Client: The target is a Roadblock/LAMTOR2 domain-containing protein from unclassified Candidatus Bathyarchaeota.

Target sequence: MSISEQIADKLRALEARIPDVEAGLVVTPEGLTIASALPPDADEERIAAMCAAAHSTAERICRELGKGEAQMSLVRGEGGYILVTSAGPSAILMIMTRPEAKLGLLFLEMRRLAKEIEELVGRF

Starting minibinder: MKLKFEESGPPKSFEEVAKEADEAFERADKEAEERGEKVKVIIIIYHPANDNDNYQFLLFSFVS

Predicted complex (target, then binder):
Amino acid sequence: MSISEQIADKLRALEARIPDVEAGLVVTPEGLTIASALPPDADEERIAAMCAAAHSTAERICRELGKGEAQMSLVRGEGGYILVTSAGPSAILMIMTRPEAKLGLLFLEMRRLAKEIEELVGRF
Amino acid sequence: MKLKFEESGPPKSFEEVAKEADEAFERADKEAEERGEKVKVIIIIYHPANDNDNYQFLLFSFVS
């Protein structure tokens, strides 16, 4: 099983375990998809590029304001949340959720998943 | 559309900062409703404090 397939399986497992999680994506810092668990009608390539750009912007904001590295960024819209975090130097994890999602649980789960992804992508 | 910016309080544990963020969301919605407005988007960025065991956040609210 490829690294991409292993990561996609982890994204799908998260969605099954936490019903409020509706989609997940892992991308390179350059905006290329490593793995996804998105709805079939989603524009994966466009979402991947936006994910990388959002993460880069959050990191720039933190640097400009003297806050160090961005740990996690979250956008709340009327339809739910988008959460983005680093998964090592070569990967970025994004999940999309319903508005009812519990942020504390999501943060914990995202940190755990990001570490697992970092290990798979880094291969040590 | 109006932009509001705020920072969280002193550094605290991840659980405590997550609770503070929830309270900030509720406050932003309540204040907007009192003015007949709606919070359209909130962007929040969590960052570690000096010792990596504690966290704070930056919060941007967009109200119309």
């Amino acid at each position: 099983m490829s690294i991409s397939e292993q990561i996609a399986d982890k994204l799908r497992a998260l969605e099954a375990r936490i019903p409020d999680v509706e989609a997940g994506l892992v991308v390179t810092p350059e905006g290329l998809t490593i793995a996804s668990a998105l709805p079939p009608d989603a524009d994966e390539e466009r979402i991947a590029a936006m994910c990388a750009a959002a993460h880069s912007t959050a990191e720039r904001i933190c640097r400009e304001l003297g806050k160090g590295e961005a740990q996690m960024s979250l956008v709340r819209g009327e339809g739910g949340y988008i959460l983005v975090t680093s998964a090592g130097p070569s990967a970025i994890l994004m999940i999309m959720t319903r508005p009812e999602a519990k942020l504390g649980l999501l943060f914990l789960e995202m940190r755990r998943l990001a570490k697992e992804i970092e290990e798979l992508v880094g291969r040590f | 559309m109006k932009l509001k910016f705020e920072e969280s309080g002193p550094p605290k544990s991840f659980e405590e900062v997550a609770k503070e963020a929830d309270e900030a969301f509720e406050r932003a919605d309540k204040e907007a409703e009192e003015r007949g407005e709606k919070v359209k988007v909130i962007i929040i960025i969590y960052h570690p404090a000096n010792d990596n065991d504690n966290y704070q956040f930056l919060l941007f609210s967009f109200v119309s």

All structures and binding effects here are computed, not measured.

What does H47S do? The binder's His47, on its second strand, rests against the target's Lys67.

Consultant: Computed binding goes down. Serine only grazes target Lys67, Glu69 and Gln71, and binder Tyr55 loses contact with Gln71. Serine is probably too short to cover this loop.

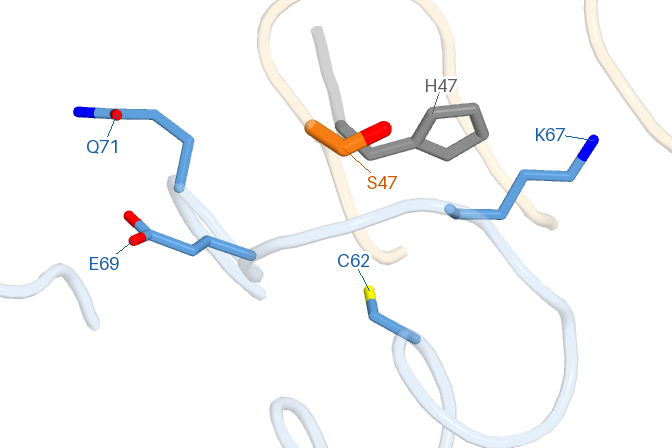
H47S near target Cys62, Lys67, Glu69 and Gln71, with the old side chain gray, the new one orange and target residues blue. Only one of the repeated predictions is pictured each time, with dashes for its possible hydrogen bonds; only those that persist from model to model count as bonds in the text.

Client: And D29V? Asp29, in the binder's helix, forms a salt bridge with target Arg76.

Consultant: Predicted affinity is far lower. Valine makes no lasting target contact, and binder Phe25 replaces Ile42 against Arg76. Losing the charge pair is the likely cost.

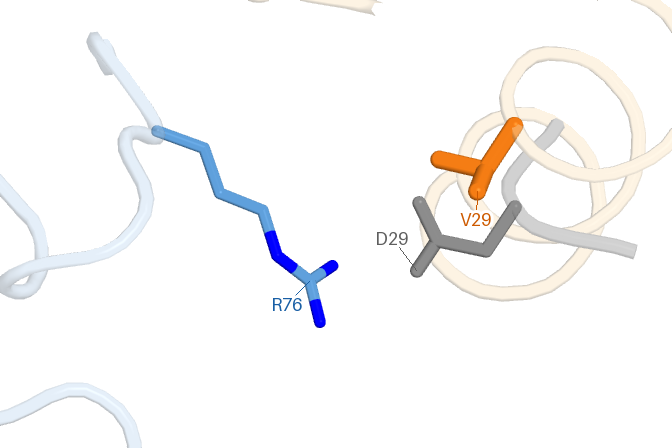
D29V beside target Arg76.

Client: What about Y46F? Binder Tyr46 makes backbone hydrogen bonds with target Gln71 and Met72 and lies against Met72 and Phe107.

Consultant: Computed binding goes up sharply, making this the best design so far. Phenylalanine keeps those contacts, while binder Phe14, Ala21 and Phe25 gain contact with target Met72, Phe107 and Arg76, respectively. This greasy patch probably prefers a ring without a polar hydroxyl.

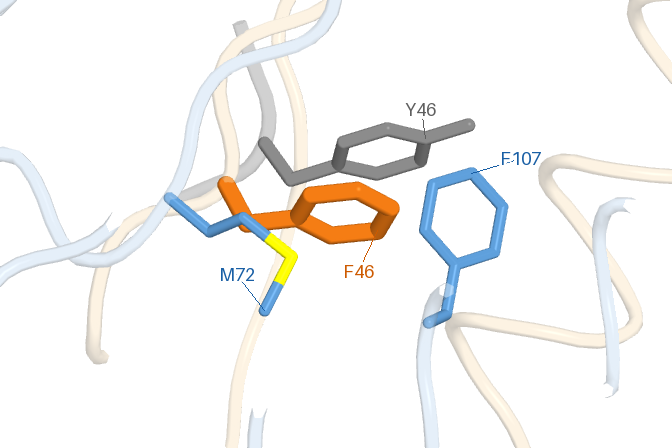
Y46F with target Met72 and Phe107.

Client: Suppose D29Y replaces the aspartate that pairs with target Arg76?

Consultant: The mutant has lower predicted affinity than the Y46F design. Tyrosine lies against Arg76 and hydrogen-bonds to it, while binder Ile42 loses that contact. Neutral contacts apparently cannot fully replace the salt bridge.

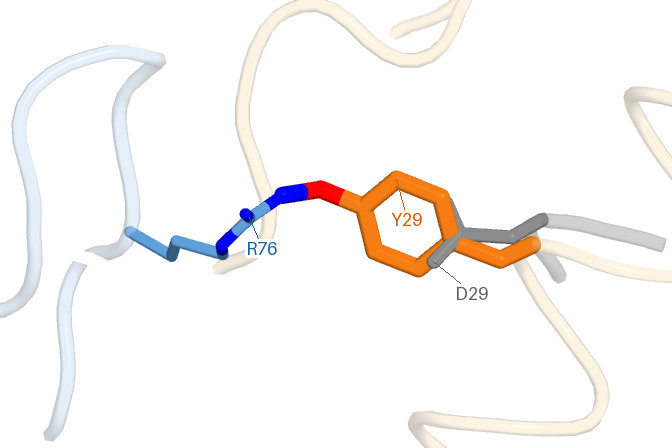
D29Y beside target Arg76.

Client: How about V41L, F46W and L58M together? Binder Val41 skims target Val75 and Arg76, Phe46 sits against Met72 and Phe107, and Leu58, on the third strand, touches Lys67.

Consultant: Computed binding goes down. Leu41 stays peripheral, Trp46 additionally reaches target Ser73 and Leu74, and Met58 adds Cys62 and Leu65. Binder Phe25 leaves Arg76. The broader contacts do not explain the decline, and no single substitution can be blamed.

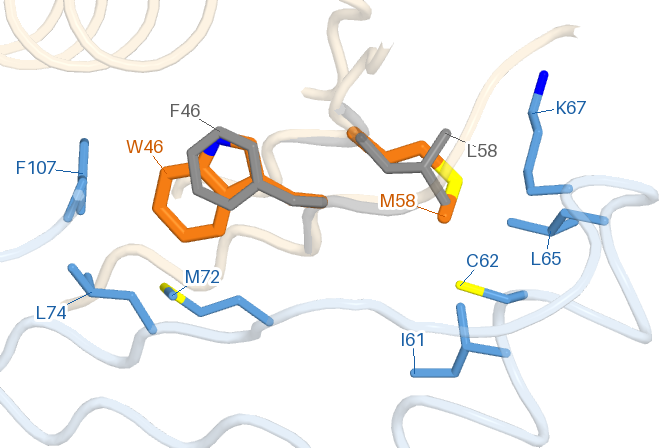
F46W and L58M among target Ile61, Cys62, Leu65, Lys67, Met72, Leu74 and Phe107.

Client: And P48K? Binder Pro48, on the second strand, only brushes target Lys67, Glu69 and Gln71.

Consultant: Predicted affinity is higher, so P48K joins Y46F in the best design so far. Lysine makes a backbone hydrogen bond with Glu69 and leans on Gln71. Binder Glu15 and His47 also gain contact with target Leu108 and Cys62, respectively. Proline lacks a backbone NH, so replacing it plausibly extends the strand pairing.

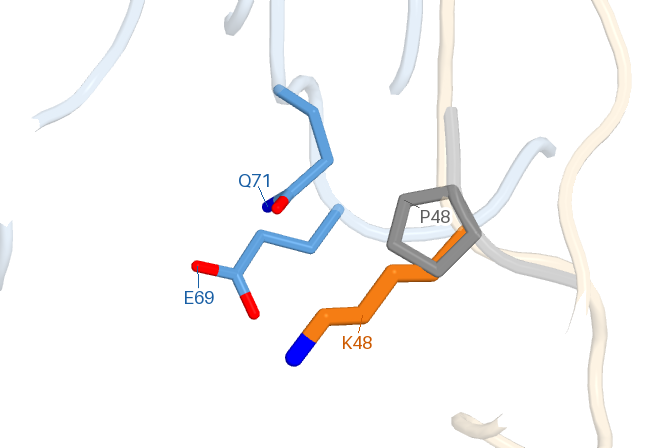
P48K with target Glu69 and Gln71.

Client: What of K40T, F46W and H47Y? Binder Lys40 forms a salt bridge with target Glu78, Phe46 meets Met72 and Phe107, and His47 touches Cys62 and Lys67.

Consultant: Together they bring computed binding down. Thr40 loses the bridge, Trp46 again adds target Ser73 and Leu74, and Tyr47 adds Gly68. The missing charge pair or the bulkier rings could be responsible.

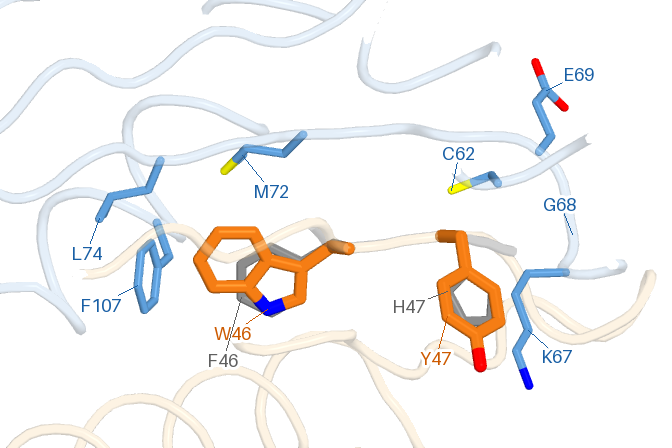
F46W and H47Y with target Cys62, Lys67, Gly68, Glu69, Met72, Leu74 and Phe107.

Client: What happens with V41Y, where the binder's valine hardly reaches target Val75 and Arg76?

Consultant: Predicted affinity is about the same. Tyrosine merely skims target Arg76 and Gly77, so its ring seems to find little to grip.

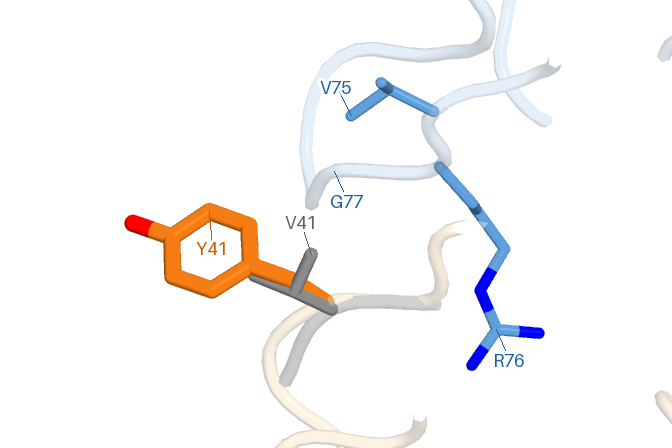
V41Y near target Val75, Arg76 and Gly77.

Client: And V41L alone, at that same lightly touching valine?

Consultant: Computed binding holds steady, with leucine just brushing target Val75, Arg76 and Gly77. That suggests the earlier triple mutant suffered from F46W, L58M or the combination.

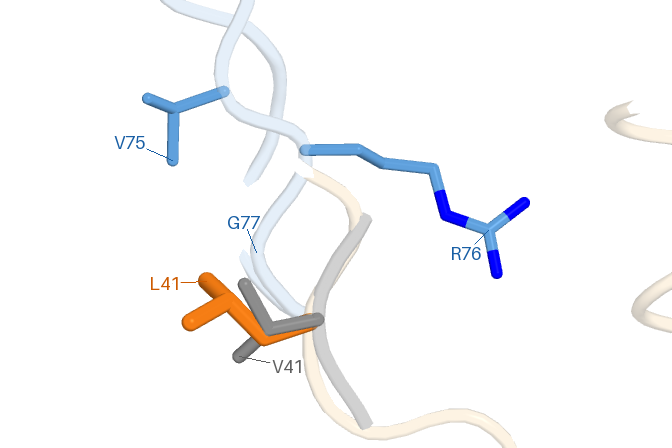
V41L near target Val75, Arg76 and Gly77.

Client: How does K48Q fare? Binder Lys48 bonds to the backbone of target Glu69 and touches Gln71.

Consultant: There is little change in predicted affinity. Glutamine keeps both interactions and adds a backbone hydrogen bond with target Gly68. The benefit over proline therefore seems to come from the backbone more than the charge.

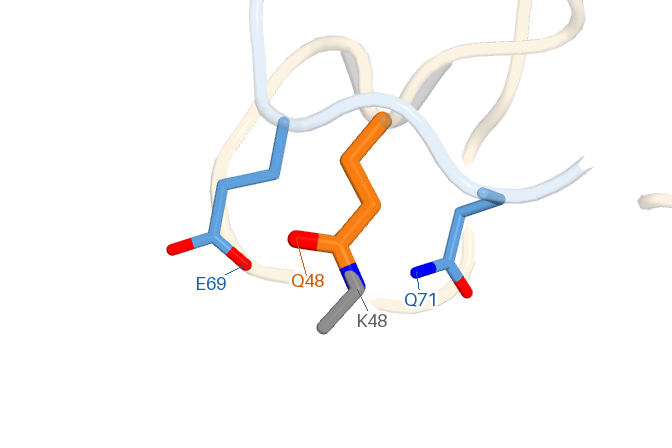
K48Q with target Glu69 and Gln71.

Client: What about V41T, given the binder valine's faint contact with target Val75 and Arg76?

Consultant: Computed binding stays roughly level. Threonine grazes the same residues, and this position appears too peripheral for polarity to matter. The best design so far keeps Val41 and Lys48.

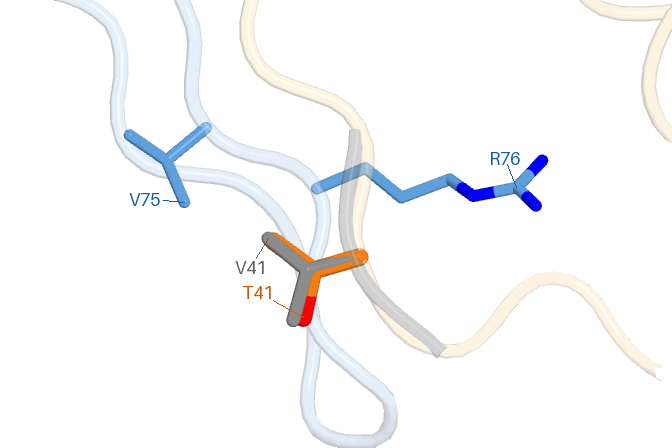
V41T near target Val75 and Arg76.

Client: And F14D, I45V and K48L? Binder Phe14, in the helix, covers target Met72, Phe107, Leu108 and Arg111. Ile45 meets Ala58 and Ile61, and Lys48 contacts Glu69 and Gln71.

Consultant: Predicted affinity is lower. Asp14 gains a salt bridge with Arg111 but loses Met72, Val45 loses Ile61, and Leu48 keeps the backbone bond. Reduced hydrophobic cover may outweigh the new bridge, though the effects cannot be separated.

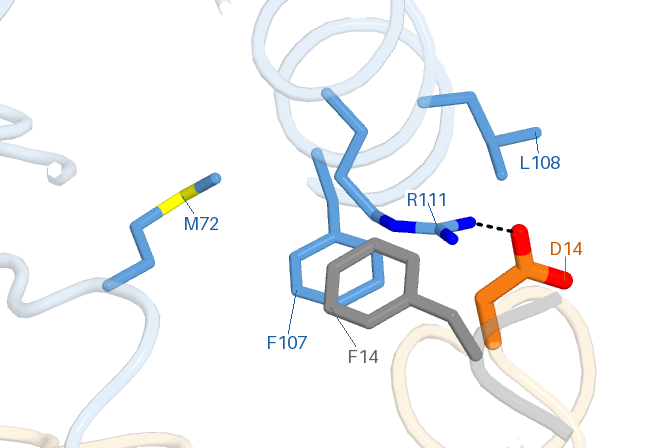
F14D with target Met72, Phe107, Leu108 and Arg111.

Client: What does A18D do? Ala18, in the binder's helix, sits against target Phe107.

Consultant: Down goes computed binding. Aspartate still touches Phe107, but binder Phe14 loses target Met72 and Leu108, and binder Glu15 loses Leu108 too. A charge against this nonpolar surface probably unsettles the helix's fit.

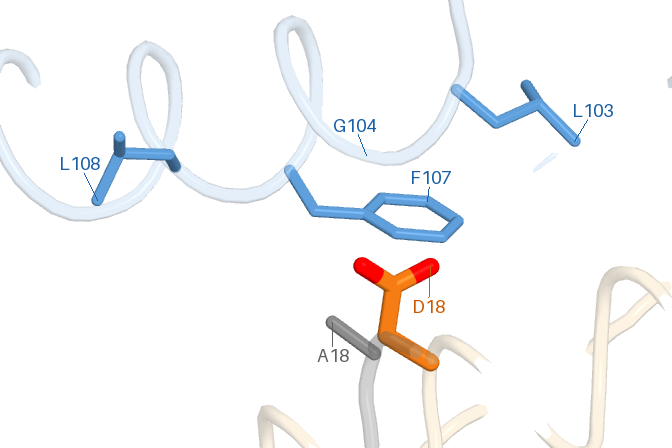
A18D with target Leu103, Gly104, Phe107 and Leu108.

Client: And Y55V? Tyr55, on the binder's third strand, touches target Gln71 and Arg111 and hydrogen-bonds to the arginine.

Consultant: Predicted affinity is essentially unchanged, and Tyr55 stays. Valine retains only a faint touch on Gln71, while binder Lys48 settles against target Glu69. The tyrosine's contacts seem dispensable.

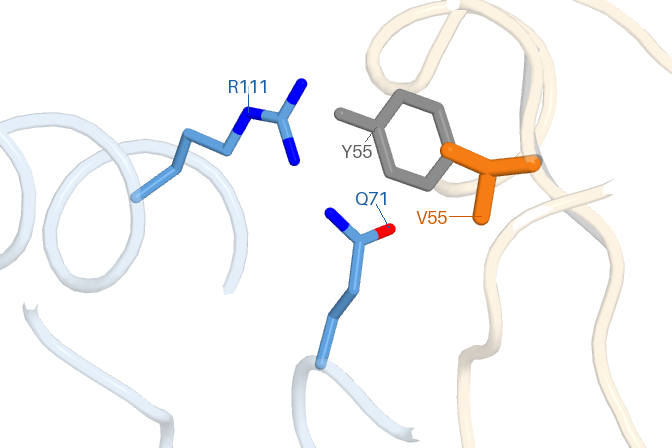
Y55V with target Gln71 and Arg111.

Client: How about E15D, D22E and F25M, all in the binder's helix? Glu15 touches target Leu108, Asp22 grazes Leu103 and Gly104, and Phe25 lies against Leu74, Arg76 and Leu103.

Consultant: Computed binding goes up, and all three enter the best design so far. Asp15 has no persistent target contact, Glu22 now rests on Leu103, and Met25 keeps only Leu103. The helix may sit more comfortably, but the mostly reduced contacts do not explain the gain, and no one substitution can take credit.

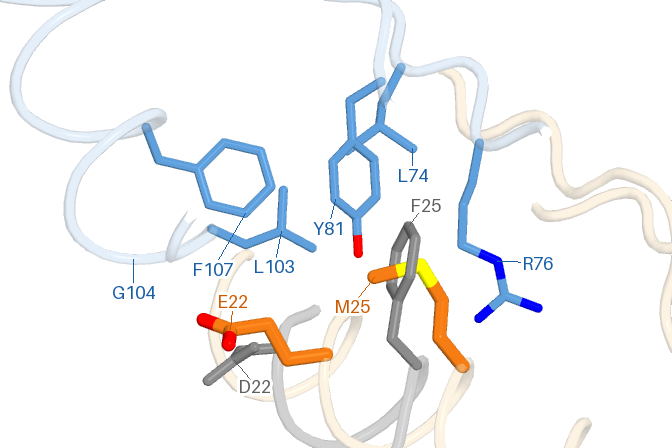
F25M and D22E with target Leu74, Arg76, Tyr81, Leu103, Gly104 and Phe107.

Client: What about F14W, E22Y and L58R? Binder Phe14 touches target Met72, Phe107 and Arg111, Glu22 touches Leu103, and Leu58 touches Lys67.

Consultant: This mutant's predicted affinity is much lower. Trp14 loses Phe107, Tyr22 stays on Leu103, and Arg58 meets target Leu65 while bringing positive charge close to Lys67. Salt bridges from binder Glu7 to Lys67 and from binder Lys48 to target Glu69 disappear, although others form. Repulsion and poorer aromatic packing are both plausible causes.

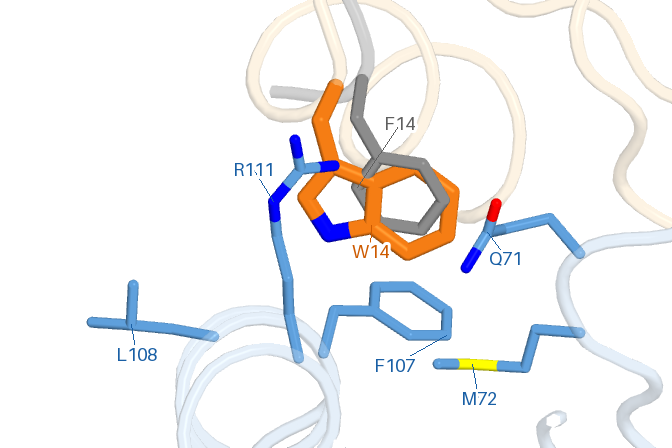
F14W with target Gln71, Met72, Phe107, Leu108 and Arg111.

Client: Which design is best overall?

Consultant: The one carrying Y46F, P48K, E15D, D22E and F25M. Its interface is confidently modelled, and its predicted affinity is far higher than the starting design's.

Its sequence: MKLKFEESGPPKSFDEVAKEAEEAMERADKEAEERGEKVKVIIIIFHKANDNDNYQFLLFSFVS

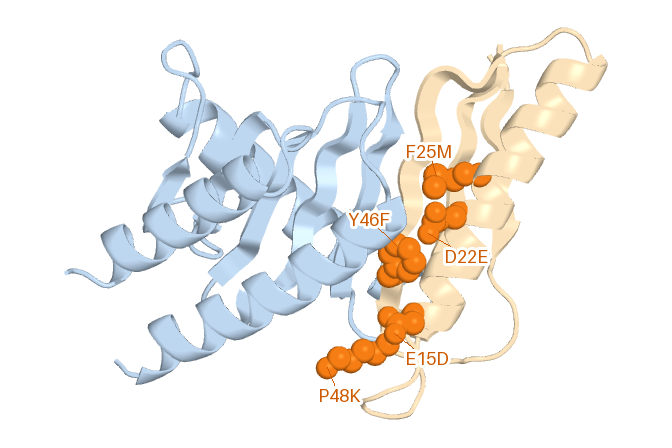
The final complex, with the target pale blue, the binder pale orange and side chains that differ from the start as orange spheres.

Client: So what does this target want from a binder?

Consultant: The predictions favor a strand that pairs with the target's backbone, through binder Ile42, Ile44, Phe46 and Lys48 opposite target Arg76, Leu74, Gln71 and Met72, and Glu69. Position 48 does better with lysine or glutamine than proline.

They also favor nonpolar cover for target Met72 and Phe107, with phenylalanine preferred to tyrosine at binder position 46 and alanine to aspartate at 18. Less certainly, they support keeping binder Phe14 on that patch, Ile45 against target Ala58 and Ile61, and Glu22 and Met25 against target Leu103.

Around the edges, the predictions favor binder Asp29 opposite target Arg76, and histidine over serine at binder position 47. The best design also pairs binder Glu7 with target Lys67 and binder Lys40 with target Glu78. Binder position 41 tolerates varied side chains, and 55 accepts valine.

The clearest things to avoid are losing the acid at binder position 29 and placing a charge at 18. Tryptophan at 14 or 46, aspartate at 14 and arginine at 58 also merit caution, though they lower computed binding only in combination with other substitutions and are untested alone.